Substitutions in a minibinder against the flagellar rod protein FlgC

The target is FlgC, a bacterial flagellar basal-body rod protein: MSYFDILKIASTGLSAQRIRINVISSNLANANTTRTEDGTPYQKREVIFRTILDGELRGGVRVEKVVRDEKPPILKYEPGHPDANEEGYVAYPNINPIEEMVNMLEASRSYEANVTVLNTAKQLALKALEIGRA

The starting design is a 79-residue minibinder: DALEEFVDAVDELDDTISEFTDLTEDTLEELEEIRDDDDGDDDEYDDVIEMFVRTAAPYQSIINSETDELEDLIEELEE

This is the structural model for those sequences.
């Protein structure tokens, strides 16, 4: 495994976790979006990862797809809300904010772990330049 | 050159992700305090989440742009 293979593998982790961070952020931003363009509440998105099993990037990860969570909306009694039905209930996205923040912390720590790999590689490259000078 | 740009990108990401992680952790702690308090007000959750989304946006912008740049820089370094 070469020095550049290590950099590339860490880069796959950064890219995968960056996508996860963005998806969780979108879920949090839309946690109260009761009406999207199609007239239904926002549906939570989830990221599906795949481990790279072959080649130079073996051991890396990539995002296979982003899917919509099909859990039913949560009904809340808010009769004054513009999206309330005749019974006074509003359909909200099925998003648990604490669960999303736990997932966000997980994603950010995984991203940070990959940055640490790159930071170590950076230090080795800088030291090699210092040693290589006469 | 590509090495200097790589060094700068890694340093910026290191600082940014550290601050983003701290913000995320502080936000989670705040949400857990609201949950554990008997008052259980859903509006308090919404205020905390809205503040997080707004405050985190600059960090996420940097993460997105520098992640893309770093991928390109790693390919340049290999050549």

The site is a long, mostly helical surface. The binder's first helix runs along target residues I98 to L129, and its second returns along the stretch from N32 to F4. Hydrophobic target side chains such as L28, M101, Y111 and L118 lie among charged ones, including R18, E112 and K122. Every structure and outcome described here is a computational prediction rather than a measurement. Substituted positions always belong to the binder, and the residues they contact belong to the target.

1. F6->R replaces a first-helix ring that rests against target L7 and K122. The variant ranks far lower than the starting design. Arginine keeps the K122 contact but loses L7, so it probably gives up hydrophobic packing while bringing positive charge close to a lysine.

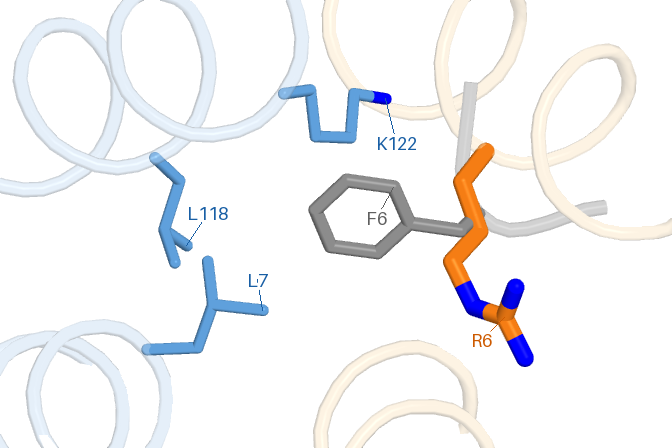
F6->R near target L7, L118 and K122, with the old side chain gray, the new one orange and target residues blue. These views use one predicted model apiece and draw its polar contacts as dashes; the text goes by what most predictions agree on, which may be fewer bonds.

2. T67->K changes a second-helix threonine that lies against L14, S15 and R18 and hydrogen-bonds to Y111. Predicted affinity is much lower. Lysine keeps the packing partners but bonds to S15 instead of Y111. A long cation beside R18 is probably a poor replacement for a compact, neutral side chain.

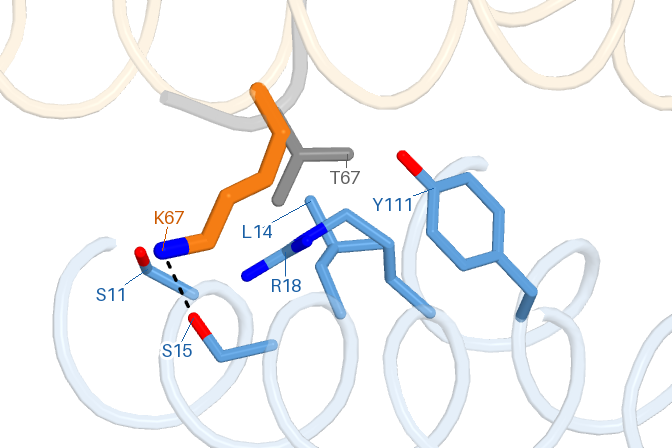
T67->K with target L14, S15, R18 and Y111.

3. L13->K alters another contact with Y111, this one from the first helix. It is predicted to destabilize the complex severely. Although lysine hydrogen-bonds to Y111 and reaches V115, these gains probably cannot pay for placing a charge in hydrophobic surroundings.

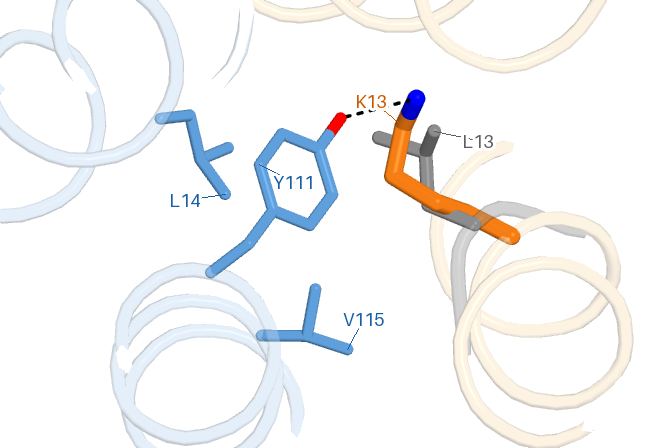
L13->K with target L14, Y111 and V115.

4. E78->T, near the binder's C-terminus, replaces a glutamate that touches F4 and forms a salt bridge with K8. The variant ranks higher and becomes the working design. Threonine nestles against both F4 and K8, and binder I74 now meets K8 too. Close packing may be worth more here than an ion pair that competes with water.

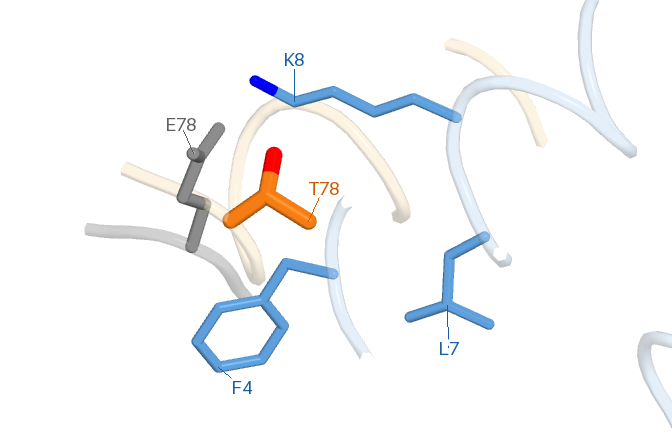
E78->T with target F4, L7 and K8.

5. In L3->F/Q60->I/E79->S, the original leucine grazes L129, the glutamine contacts I21 and hydrogen-bonds to S25, and the terminal glutamate has no steady partner. The predicted effect is positive, and all three substitutions join T78 in the working design. F3 spreads across A125, L126 and L129, I60 keeps only I21, and S79 remains free. The ring's wider hydrophobic coverage is a plausible cause, but its share cannot be separated from the others.

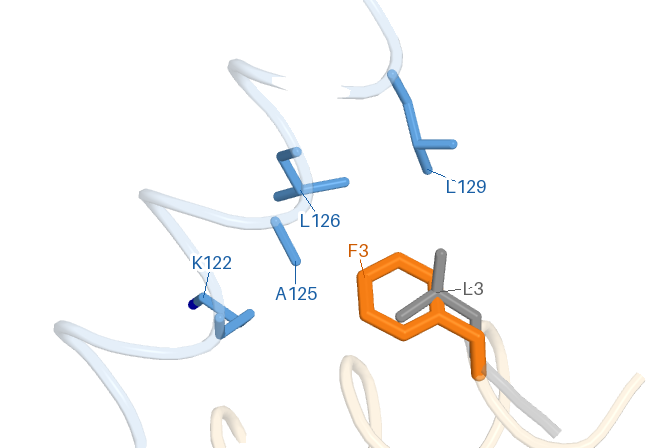
L3->F with target K122, A125, L126 and L129.

6. L13->F/I63->L/N64->D changes two residues touching Y111, of which I63 also meets R18, and an asparagine hydrogen-bonded to R18 and N22. This variant is inferior by the score. F13 adds L14 and V115, and D64 forms a salt bridge with R18, but the hydrogen bond involving the backbone disappears and L63 retains only a faint contact with Y111. A poorer fit around R18 may be responsible, though no single substitution can be blamed.

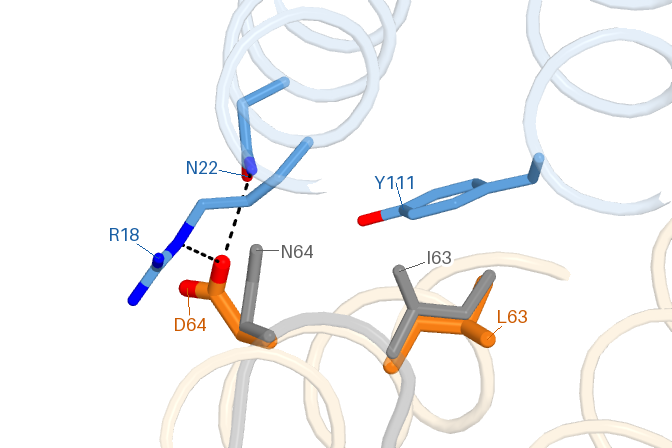
N64->D and I63->L with target R18, N22 and Y111.

7. L13->M/Y45->M/L70->V replaces side chains resting on Y111, I98 and L118, respectively. The ranking is essentially unchanged, so the working design stands. M13 extends to L14 and V115, M45 keeps I98, and V70 only brushes L14 and L118. These positions may tolerate some hydrophobic reshaping, or gains and losses may cancel.

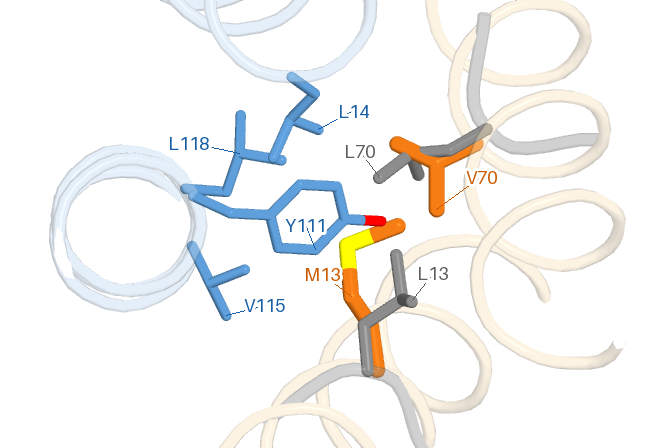
L13->M and L70->V with target L14, Y111, V115 and L118.

8. L77->T changes a second-helix leucine in marginal contact with F4. Predicted affinity stays about the same, and the leucine is kept. Threonine touches F4 just as lightly, which suggests that this peripheral position contributes little.

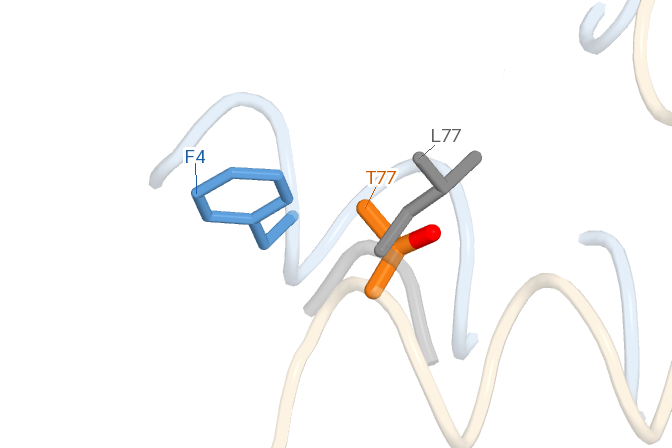
L77->T beside target F4.

9. S18->T/T21->I/E71->N involves a serine that skims E112, a threonine hydrogen-bonded to S108 and E112, and a glutamate bonded to S15. The predicted effect is neutral, and none is retained. T18 stays marginal, I21 lies against S108, R109 and E112, and N71 bonds to S11 as well as S15. Packing at position 21 may make up for the lost hydrogen bonds.

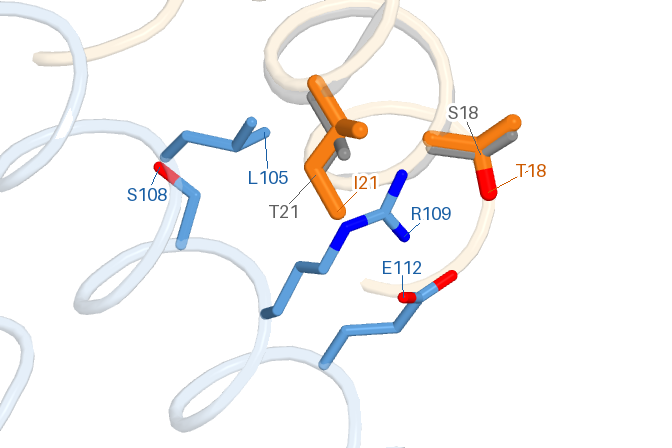
T21->I and S18->T with target L105, S108, R109 and E112.

10. V10->F enlarges a first-helix side chain seated among L118, N119 and K122. The variant ranks lower. The ring has the same partners, but binder D11 loses its salt bridge to K122 and binder D14 loses contact with V115. The extra bulk probably disturbs the fit of the neighboring residues.

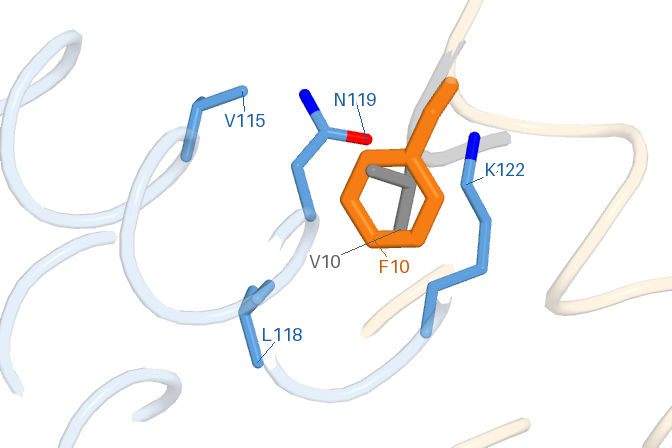
V10->F with target V115, L118, N119 and K122.

11. S18->Q/V53->A/I60->E changes the light contact with E112, a valine against L28 and A29, and the isoleucine against I21. The variant is level with the working design by the score and is set aside. Q18 remains peripheral, A53 has no steady partner, and E60 trades I21 for a hydrogen bond to S25. Position 60 thus seems able to use either polar or hydrophobic contact, although compensation among the three is possible.

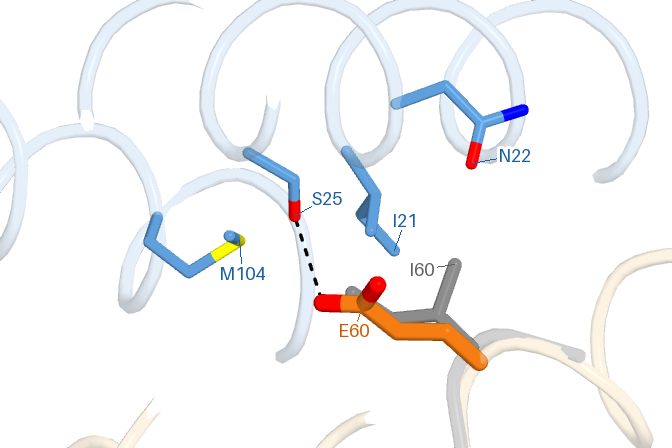
I60->E with target I21, N22, S25 and M104.

12. F6->Y adds a hydroxyl to a ring that, in the working design, leans on K122. Predicted affinity hardly moves, and phenylalanine stays. Tyrosine contacts L7, L118 and K122 and hydrogen-bonds to the L118 backbone, with no net benefit. Set beside the arginine variant, this suggests that a neutral aromatic ring is what suits the position.

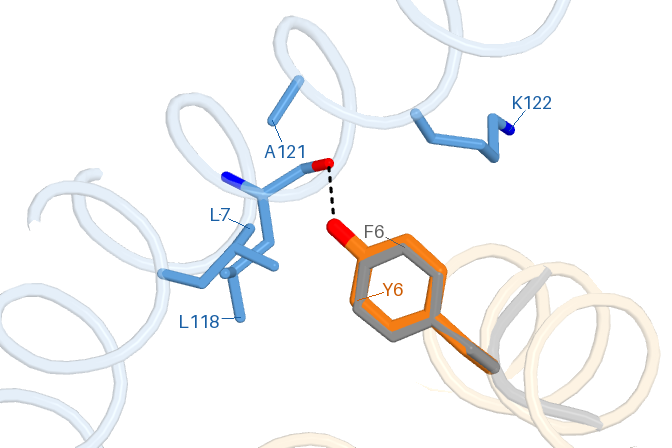
F6->Y with target L7, L118, A121 and K122.

13. D46->L replaces a second-helix aspartate hydrogen-bonded to N32, in a target loop. It is predicted neither to stabilize nor to destabilize the complex and is not adopted. Leucine simply rests against N32, so the hydrogen bond appears dispensable.

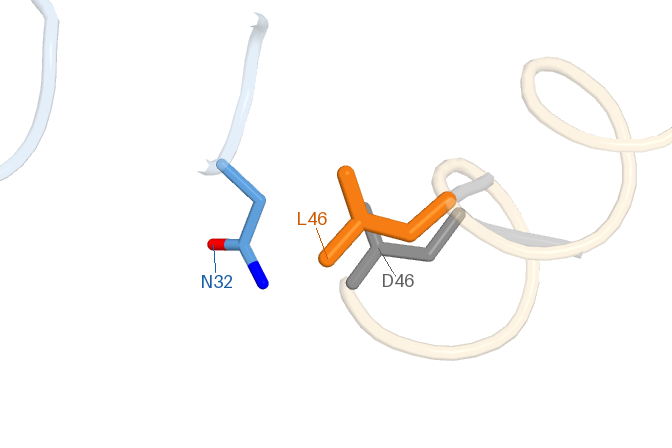
D46->L beside target N32.

14. F52->M changes a second-helix ring lying across L28, M101 and M104. The variant ranks about the same, and F52 remains. Methionine keeps only M101, and binder I49 loses its own contact with that residue. The contacts do not explain why this thinner packing costs so little.

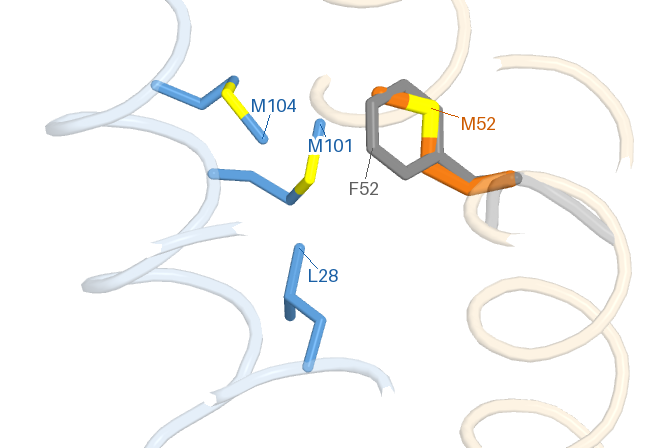
F52->M with target L28, M101 and M104.

15. D11->N takes the charge off the aspartate that forms a salt bridge with K122. There is no appreciable predicted effect, so the working design is unchanged. Asparagine hydrogen-bonds to the same lysine, and a neutral polar partner seems to be enough.

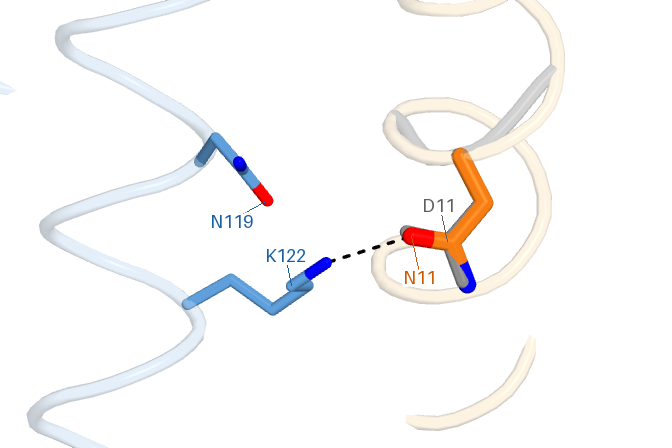
D11->N with target N119 and K122.

16. F3->L/I17->L/V53->I changes the ring over A125, L126 and L129, an isoleucine against S108, Y111 and E112, and the valine against L28 and A29. Predicted affinity is lower. L3 loses L126, L17 shifts from S108 toward V115, and I53 exchanges A29 for S25. All remain hydrophobic, so shape is the likely issue. The result is consistent with a benefit from F3 but does not isolate it.

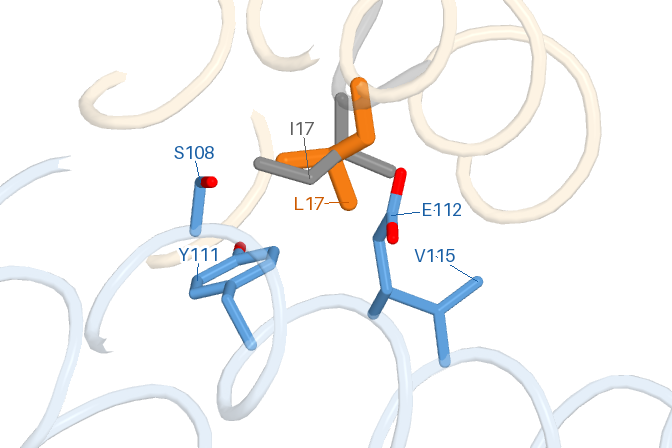
I17->L with target S108, Y111, E112 and V115.

17. E25->Y replaces a first-helix glutamate that forms a salt bridge with R109. The two designs rank about equally, and glutamate is retained. Tyrosine lies against L105 instead, perhaps recovering through hydrophobic contact what the ion pair supplied.

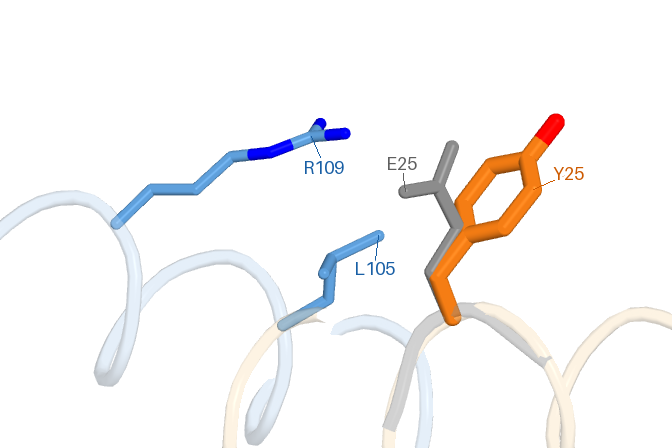
E25->Y with target L105 and R109.

18. T21->L/L28->M/L31->M changes the threonine bonded to S108 and E112, a leucine against M101 and V102, and another against I98 and M101. Predicted affinity is much as before, and the set is not carried forward. L21 contacts S108, R109 and E112, as isoleucine does there, while both methionines keep the original partners and M31 adds P97. The flexible chains probably cover this hydrophobic patch about as well as the leucines.

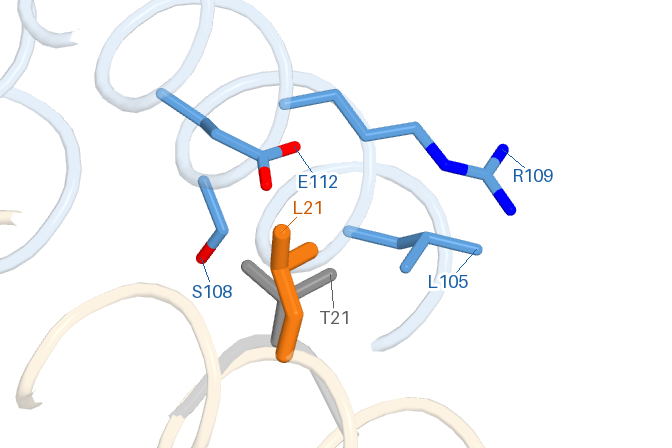
T21->L with target L105, S108, R109 and E112.

The best design overall is variant 5, which carries L3->F/Q60->I/E78->T/E79->S and ranks far higher than the start, with a confidently predicted interface: DAFEEFVDAVDELDDTISEFTDLTEDTLEELEEIRDDDDGDDDEYDDVIEMFVRTAAPYISIINSETDELEDLIEELTS

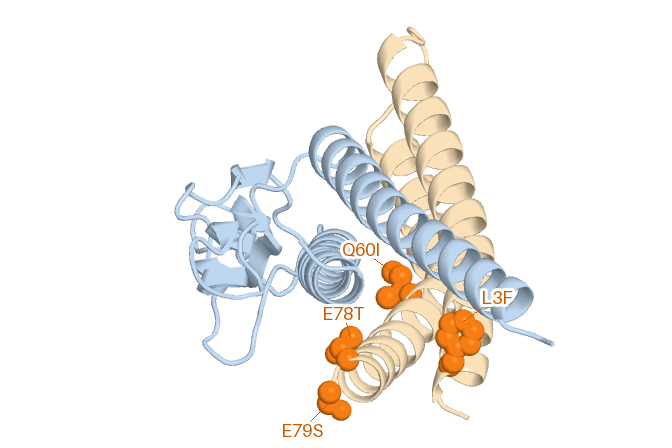
The final complex, with the target pale blue, the binder pale orange and side chains that differ from the start as orange spheres.

Against this target, the predictions favor a continuous, largely hydrophobic face across both binder helices. The clearest preferences are for a neutral aromatic at binder position 6 near target K122, a small hydrophobic residue at 10 against L118, an uncharged hydrophobic residue at 13 against Y111, and a compact threonine at 67 between R18 and Y111. At the ends, they favor threonine over glutamate at 78, beside F4 and K8, and possibly phenylalanine at 3, over A125, L126 and L129.

Binder positions 28, 31, 49 and 52 supply hydrophobic cover around target M101, with some latitude for methionine. I17, I63 and N64 are reasonable to keep, though they are changed only in combinations. The polar contacts at 11, 25 and 46, and probably at 21 and 60, can be exchanged with little predicted effect. The predictions chiefly argue against positive charge at 6, 13 or 67 and a bulky ring at 10, and they show that an added hydrogen bond or salt bridge is no assurance of a higher rank.